Biochemist: The target is a regulatory protein from Streptomyces sp. PRh5, possibly just one domain of it.
Target sequence: MEDAMPIHRRTFPGEPQQLRAARSWTRATLNGHPHSEDAALIVTELGTNALMHTASGDPAGAFHVALTVSELTVTIAVTDSGDAKTSSHLASRR
Starting binder, 85 residues: PKYNVYIVTLVPPPDKEARKELVKQLRKAQKELDDDEKEQVEKILKKLRTKKDKLVLVYIVRDGKGKLLLVIFRPAPPEEEEEED

Predicted structure:
Amino acid sequence: MEDAMPIHRRTFPGEPQQLRAARSWTRATLNGHPHSEDAALIVTELGTNALMHTASGDPAGAFHVALTVSELTVTIAVTDSGDAKTSSHLASRR
Amino acid sequence: PKYNVYIVTLVPPPDKEARKELVKQLRKAQKELDDDEKEQVEKILKKLRTKKDKLVLVYIVRDGKGKLLLVIFRPAPPEEEEEED
């Protein structure tokens, strides 16, 4: 049976306080799911990496979270904004 | 513009067939990793063999070209029983 799996998407501004918002959104979205705590942790870890290492943390940056949920699994996709224009000095040191 | 997509699938402890397939995929990805990353994958493979009922999490990390970089498992955290009555 190919039921449509719920996909919950949200884009968060690239601000440190938005990590808490993404974590809370993930826990609320997955309320009662066996993986809710692990998913919240993963969203926080991936969002932090996006803010610290990509243009997601720049003044107009954002990161996107998608949760694909079934009874026994959660697939988490975090998309960052890619290379940071203002941080390119680090990329050119090589 | 280059962006990165990080995809993680959280699964319950799989049955024997799913575990065998997951081990196969981790071995394939391991061939493309450096020595430090290979060591991390070996620790995960060991946990798959010894802690079968405790594994909850699979990280699947890809770069922007879709190359598999790393797969990480985490043990299930303990649950607080008095809250789950």
């Amino acid at each position: 049976m190919e039921d449509a799996m719920p996909i919950h998407r949200r884009t968060f501004p690239g601000e440190p306080q938005q990590l808490r918002a993404a974590r809370s959104w993930t826990r609320a979205t997955l309320n009662g799911h066996p993986h809710s705590e692990d998913a919240a942790l993963i969203v926080t870890e991936l969002g932090t990496n996006a803010l610290m290492h990509t243009a997601s943390g720049d003044p107009a940056g954002a990161f996107h979270v998608a949760l694909t949920v079934s009874e026994l699994t959660v697939t988490i996709a975090v998309t960052d904004s890619g290379d940071a224009k203002t941080s390119s000095h680090l990329a050119s040191r090589r | 513009p280059k962006y990165n997509v990080y995809i993680v699938t959280l699964v319950p402890p799989p049955d024997k067939e799913a575990r065998k397939e997951l081990v196969k995929q981790l071995r394939k990805a391991q061939k493309e990793l450096d020595d430090d990353e290979k060591e991390q994958v070996e620790k995960i493979l060991k946990k798959l063999r010894t802690k079968k009922d405790k594994l909850v999490l699979v990280y699947i990390v890809r770069d922007g070209k879709g190359k598999l970089l790393l797969v990480i498992f985490r043990p299930a955290p303990p649950e607080e029983e008095e809250e789950e009555d």
Everything said here about structure and binding is calculated; none of it has been measured. Does the design with mutations leucine 10 to aspartate, in strand 1, and leucine 57 to tyrosine, in strand 2, lose affinity for the target?

Structural biologist: Yes, a loss of affinity is predicted, so the starting binder stays the current lead. Neither design has a reliably predicted placement on the target, so no contacts can explain the result. Aspartate does put a charge where the strand had a greasy side chain, which may be part of it, but the two mutations can't be separated.

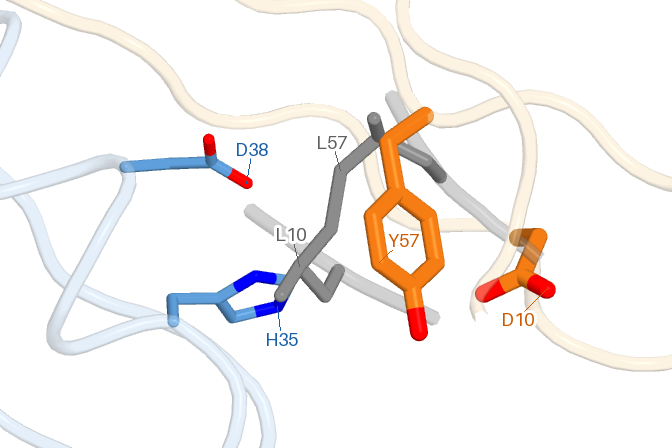
Leucine 10 to aspartate and leucine 57 to tyrosine, with the old binder laid onto the new pose: old side chains gray, new ones orange, and target residues His35 and Asp38 blue. The close-ups each come from a single predicted structure, whose polar contacts are dashed; the text goes by what most predictions agree on, which may be fewer bonds.

Biochemist: Could you tell me whether tyrosine 3 to threonine, in the loop before strand 1, is likely to hurt the interaction with the target?

Structural biologist: No, the predicted interaction stays about the same, and the starting binder remains the current lead. Threonine is smaller and has no aromatic ring, but the docked position is still too uncertain to say what either side chain touches.

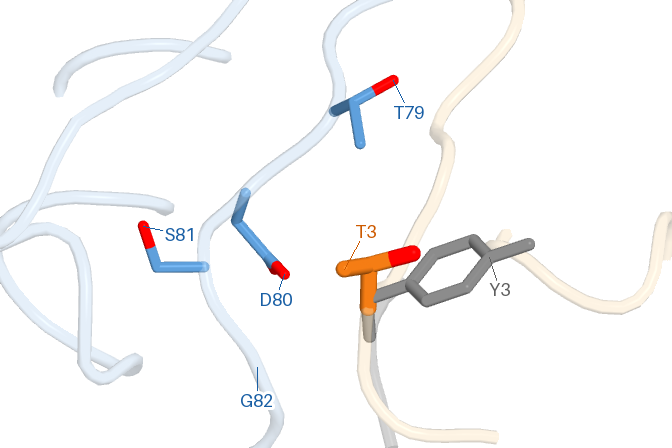
Tyrosine 3 to threonine, with target residues Thr79, Asp80, Ser81 and Gly82.

Biochemist: How does the design with lysine 2 to arginine, asparagine 4 to glutamine and tyrosine 6 to phenylalanine compare with the current lead? Residue 2 is in the loop, the other two in strand 1.

Structural biologist: It is predicted to underperform the lead, which doesn't change. Lysine to arginine keeps the positive charge, glutamine is a longer amide than asparagine, and phenylalanine drops tyrosine's hydroxyl. Without a dependable pose, the contacts can't say which of these matters.

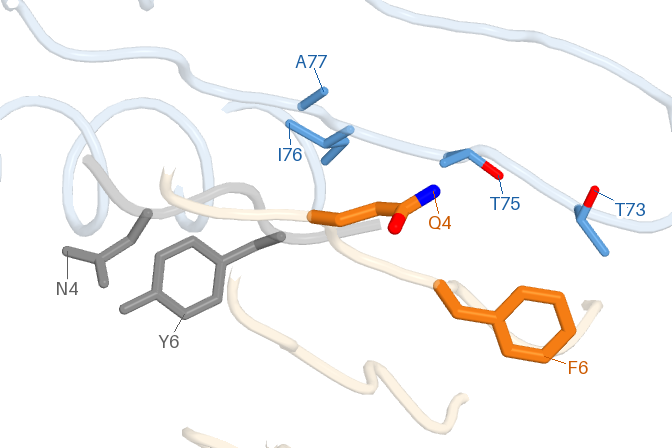
Asparagine 4 to glutamine and tyrosine 6 to phenylalanine, with the old binder laid onto the new pose and target residues Thr73, Thr75, Ile76 and Ala77.

Biochemist: Would tyrosine 6 to tryptophan, in strand 1, together with glutamine 40 to methionine, in helix 2, hurt the binder's grip on the target?

Structural biologist: No, the predicted grip improves, and both mutations carry forward in a new current lead. The model now places the binder with confidence. Trp6 lies against the target's Leu46, while its backbone pairs with that of Val78. Met40 rests on Leu46 and Asn49. Two large, mostly nonpolar side chains around Leu46 probably help, though their shares can't be told apart.

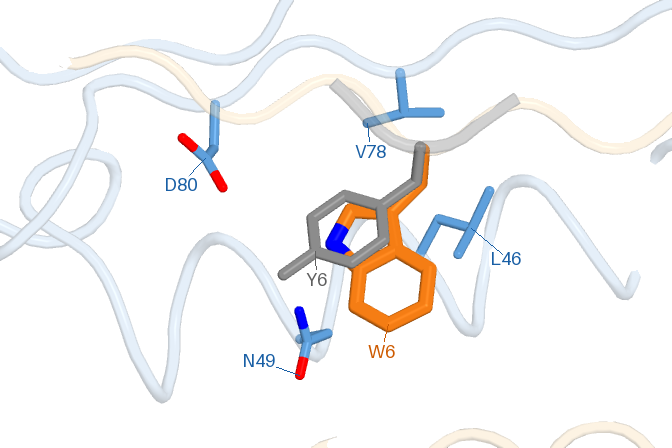
Tyrosine 6 to tryptophan, with target residues Leu46, Asn49, Val78 and Asp80.

Biochemist: Does the design with valine 8 to tryptophan and threonine 9 to leucine, both in strand 1, lose affinity for the target?

Structural biologist: Yes, a large loss is predicted, and the lead stands. In the lead, Val8 sits against the target's Ile42 and its backbone bonds to that of Ile76, while Thr9 hydrogen-bonds to Thr75. With the mutations, the confident placement disappears. Leucine can't replace threonine's side-chain hydrogen bonding, and tryptophan may be too bulky for valine's place, but the pair hides which does the damage.

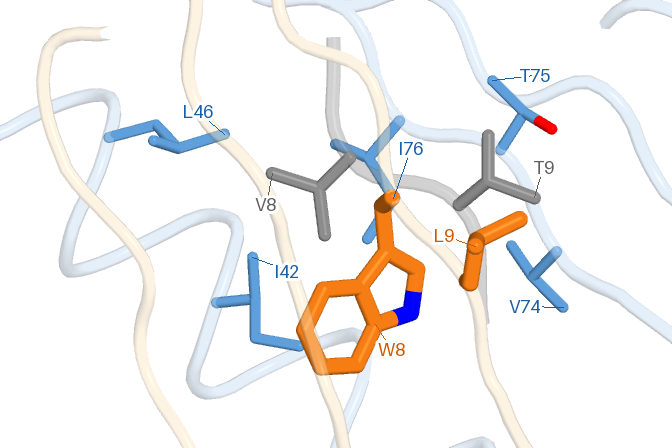
Valine 8 to tryptophan and threonine 9 to leucine, with target residues Ile42, Leu46, Val74, Thr75 and Ile76.

Biochemist: Is the design with tyrosine 3 to phenylalanine in the loop, leucine 10 to tyrosine in strand 1 and arginine 74 to serine in strand 3 likely to hurt the interaction?

Structural biologist: Yes, the model expects it to hurt badly, so the lead is unchanged. There, Tyr3 touches the target's Thr79 and Ser81. Leu10 nestles against His35, Asp38 and Ala39, with a backbone bond to Val74. Arg74 has no lasting contact. The mutant has no reliable pose. Tyrosine's larger, polar side chain may not fit where Leu10 was, but the trio doesn't prove it.

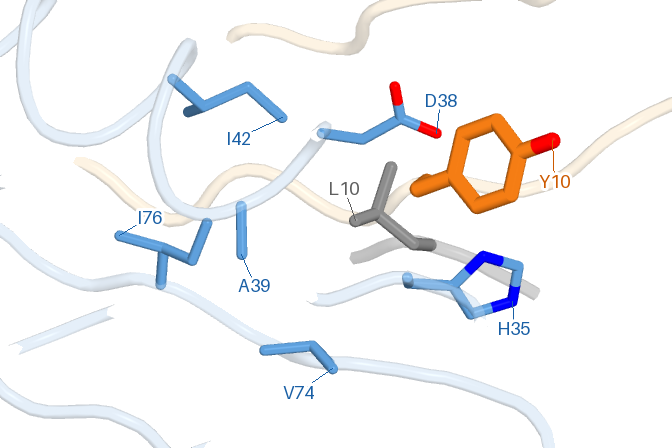
Leucine 10 to tyrosine, with target residues His35, Asp38, Ala39, Ile42, Val74 and Ile76.

Biochemist: How does tyrosine 59 to phenylalanine, in strand 2, compare with the current lead?

Structural biologist: It is predicted to match the lead, which we keep. Neither side chain holds any lasting contact with the target, so losing one hydroxyl there plausibly costs little. Lys43 of the binder does gain a contact with the target's Glu45, with no visible benefit.

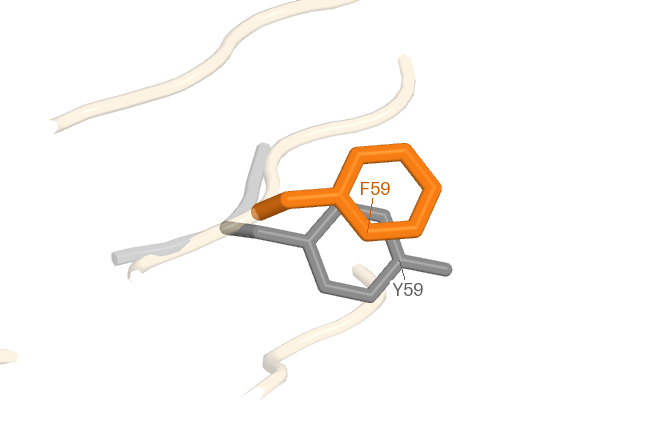
Tyrosine 59 to phenylalanine, with no target residue close enough to be drawn.

Biochemist: Would leucine 10 to isoleucine in strand 1, lysine 43 to arginine in helix 2 and lysine 54 to isoleucine in strand 2 weaken the binder's grip?

Structural biologist: No, the grip is predicted to improve, and all three mutations join the lead. Ile10 keeps His35 and the backbone bond to Val74, swaps Asp38 and Ala39 for Ile42 and Val74, and stays nonpolar. Arg43 forms a salt bridge with the target's Glu45, which Lys43 only grazed. Ile54 comes lightly near His35. The opposite charges at 43 are a likely contributor, but nothing isolates it.

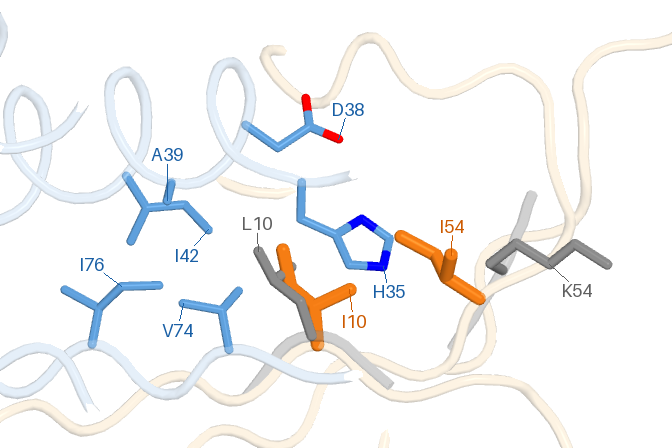
Leucine 10 to isoleucine and lysine 54 to isoleucine, with target residues His35, Asp38, Ala39, Ile42, Val74 and Ile76.

Biochemist: Does the design with tyrosine 3 to proline, in the loop, and lysine 47 to leucine, in helix 2, lose affinity?

Structural biologist: No, affinity is predicted to be about the same, and the lead keeps its place. Tyr3 sits on the target's Thr79, whereas Pro3 makes only faint contact with Thr79, Asp80 and Gly82. Lys47 has a salt bridge with Glu45. Leu47 gives that up but gains Leu41. These losses and gains may roughly cancel.

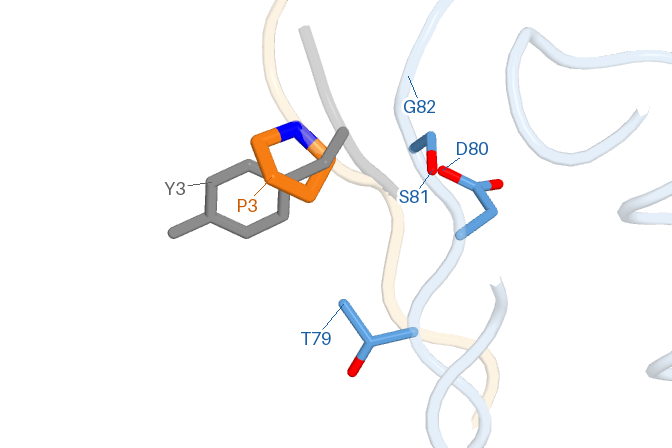
Tyrosine 3 to proline, with target residues Thr79, Asp80, Ser81 and Gly82.

Biochemist: Is lysine 47 to isoleucine, in helix 2 and on its own, likely to hurt the interaction?

Structural biologist: No, it is predicted to help, and Ile47 enters the lead. Lys47's salt bridge with the target's Glu45 is gone, but Ile47 settles against Leu41 and Ile42. Greasy contact with these two leucine-like neighbors probably outweighs the lost charge pair. Lys51 of the binder also picks up a salt bridge with Asp38.

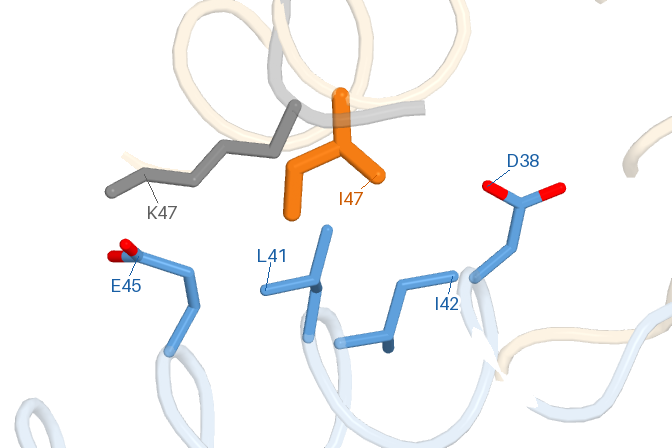
Lysine 47 to isoleucine, with target residues Asp38, Leu41, Ile42 and Glu45.

Biochemist: How does the design with isoleucine 10 to valine, in strand 1, and leucine 48 to alanine, in helix 2, compare with the current lead?

Structural biologist: It is predicted to fall far short, so the lead stays. Val10 keeps His35 and the backbone bond to Val74 but loses its side-chain contact with Val74. Leu48 rests on the target's Asp38, and Ala48 reaches nothing steadily. Both replacements are smaller, so lost contact area is a reasonable guess, shared in unknown proportion.

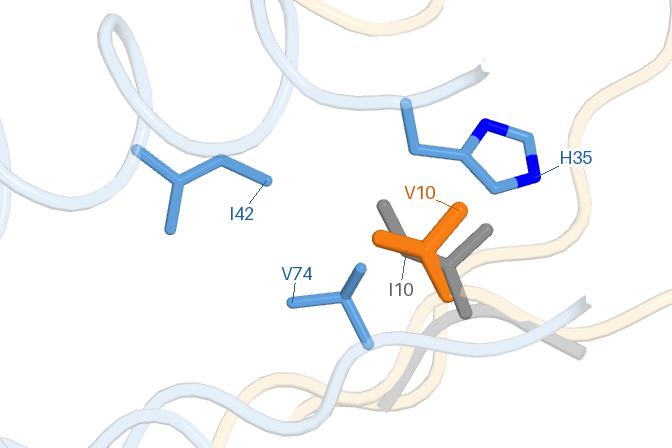
Isoleucine 10 to valine, with target residues His35, Ile42 and Val74.

Biochemist: Would asparagine 4 to aspartate and tryptophan 6 to phenylalanine, both in strand 1, hurt the binder's grip?

Structural biologist: Yes, the model predicts much weaker binding, and the lead holds. Asn4 hydrogen-bonds to the target's Asp80 through both backbone and side chain. Asp4 keeps only the pairing between backbones, perhaps because two negative charges repel. Phe6 retains Trp6's listed contacts with Leu46 and Val78, though it is smaller. The pair leaves the blame undivided.

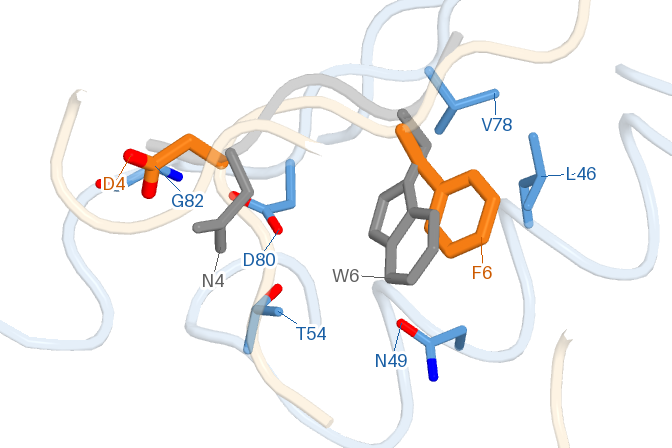
Asparagine 4 to aspartate and tryptophan 6 to phenylalanine, with target residues Leu46, Asn49, Thr54, Val78, Asp80 and Gly82.

Biochemist: Does the design with valine 5 to isoleucine, in strand 1, and isoleucine 47 to histidine, in helix 2, lose affinity?

Structural biologist: Yes, a loss is predicted, and the lead is kept. Residue 5 touches the target's Thr79 either way. His47 abandons Leu41 and Ile42 for a hydrogen bond with Glu45. Trading nonpolar contact for a polar one is the likelier cause, though the mutations came together.

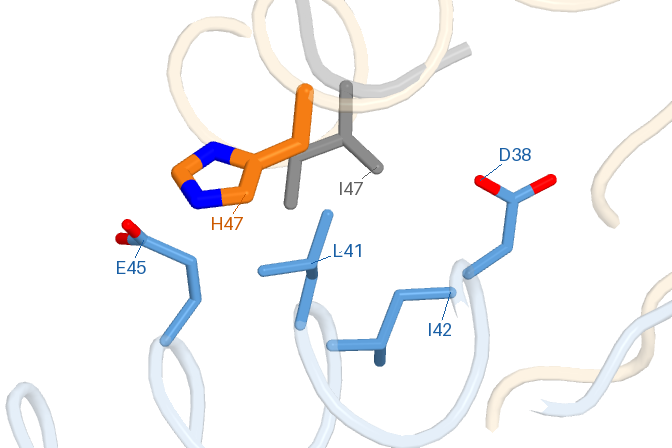
Isoleucine 47 to histidine, with target residues Asp38, Leu41, Ile42 and Glu45.

Biochemist: Is lysine 2 to arginine, alone in the loop this time, likely to hurt the interaction?

Structural biologist: Yes, it is predicted to hurt, so Lys2 remains in the lead. Lys2 lightly grazes the target's Ser81, Gly82 and Asp83, and Arg2 grazes only the last two. The charge is the same, and such faint contacts don't really explain the drop.

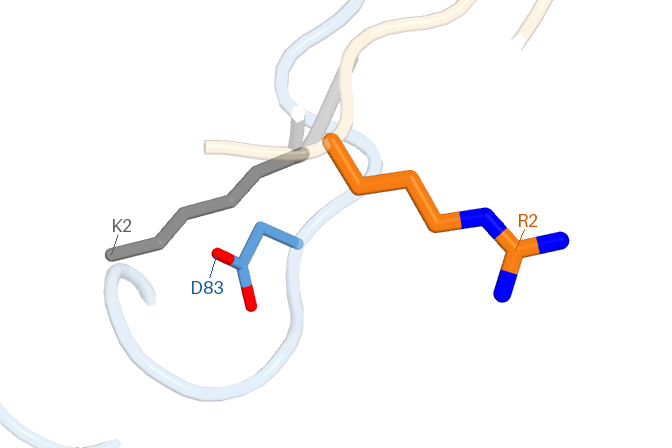
Lysine 2 to arginine, with target residue Asp83.

Biochemist: How does the design with tryptophan 6 to isoleucine and threonine 9 to tryptophan, both in strand 1, compare with the current lead?

Structural biologist: It is predicted to do far worse, and the lead is unchanged. Ile6 still meets the target's Leu46 and bonds to Val78 through the backbone, but lacks the broad aromatic surface. Trp9 keeps the hydrogen bond to Thr75 and adds contact with it. Elsewhere, Asn4 loses its side-chain contact with Asp80, and Ile10 loses Val74. Perhaps the strand sits less well, but neither mutation can be singled out.

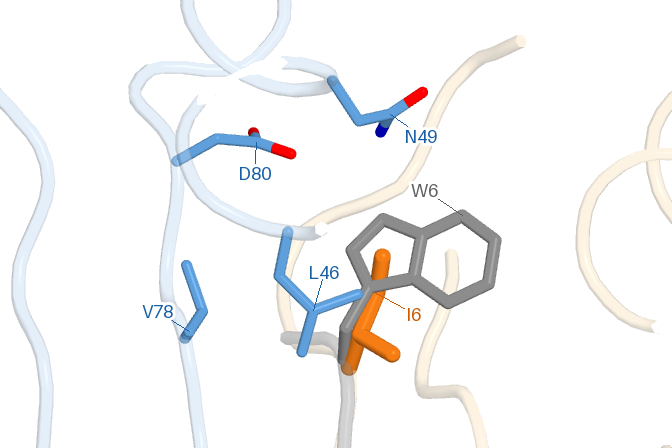
Tryptophan 6 to isoleucine, with target residues Leu46, Asn49, Val78 and Asp80.

Biochemist: Would proline 1 to asparagine and lysine 51 to arginine, both in loops, weaken the binder's grip?

Structural biologist: No, a better grip is predicted, and both mutations enter the lead. Residue 51 keeps its contact and salt bridge with the target's Asp38, and residue 1 touches nothing lasting before or after. Tyr3 gains contact with Ser81. The contacts therefore explain little of the gain, and they don't assign it to either mutation.

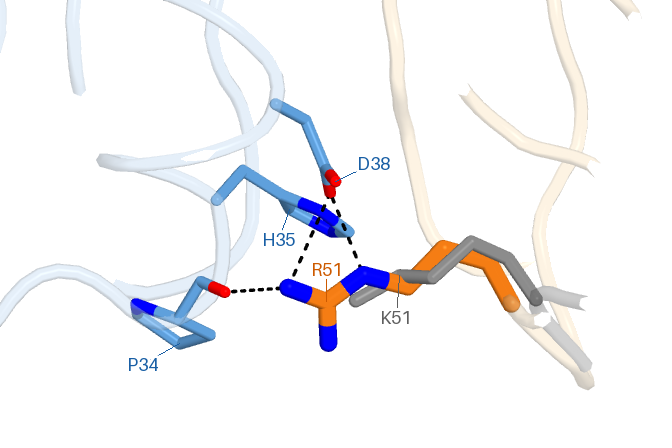
Lysine 51 to arginine, with target residues Pro34, His35 and Asp38.

Biochemist: So which design is the overall best?

Structural biologist: This last one. It is predicted to be far better than the starting binder, and combines Asn1, Trp6, Ile10, Met40, Arg43, Ile47, Arg51 and Ile54.
Final sequence: NKYNVWIVTIVPPPDKEARKELVKQLRKAQKELDDDEKEMVERILKILRTRKDILVLVYIVRDGKGKLLLVIFRPAPPEEEEEED

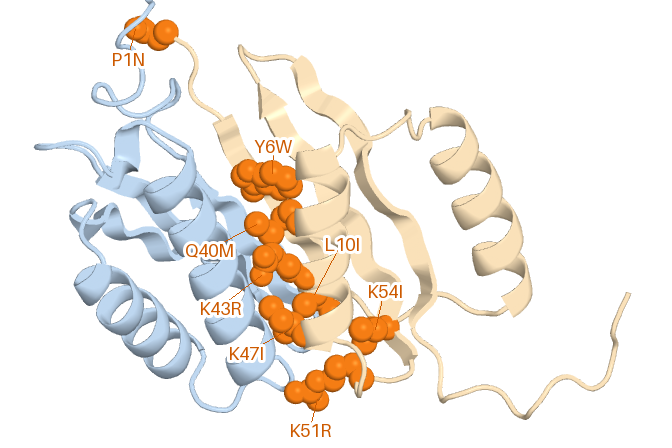
The whole final complex, with the target pale blue, the binder pale orange, and side chains that differ from the start shown as orange spheres.

Biochemist: What does this target want from a binder?

Structural biologist: The predictions favor a strand 1 that pairs with the target's strand from Val74 to Asp80, plus a helix 2 that covers its helix from Asp38 to Asn49.

In strand 1, they favor asparagine at 4, tryptophan at 6, valine at 8, threonine at 9 and isoleucine at 10. Every replacement tried at 4, 8 and 9 came in a design predicted to be worse, as did phenylalanine and isoleucine at 6 once tryptophan was there. At 10, aspartate, tyrosine and valine all appeared in losing designs. Nearly all of these were combined mutations, so the individual penalties remain uncertain.

In helix 2, position 47 gives the clearest lesson: isoleucine alone beats lysine, facing Leu41 and Ile42. Leucine there, paired with a change at 3, only matched lysine, and histidine came with a loss. Methionine at 40 and leucine at 48 also fit the nonpolar pattern, with less certainty. Around that patch, arginines at 43 and 51 suit the acidic Glu45 and Asp38.

What to avoid is extra negative charge near Asp80, and shrinking the side chains at 10 and 48 together. Lysine is favored over arginine at 2, for reasons the contacts don't show. Position 3 tolerates some change, and 59 accepts phenylalanine, so neither looks like the place to seek large gains.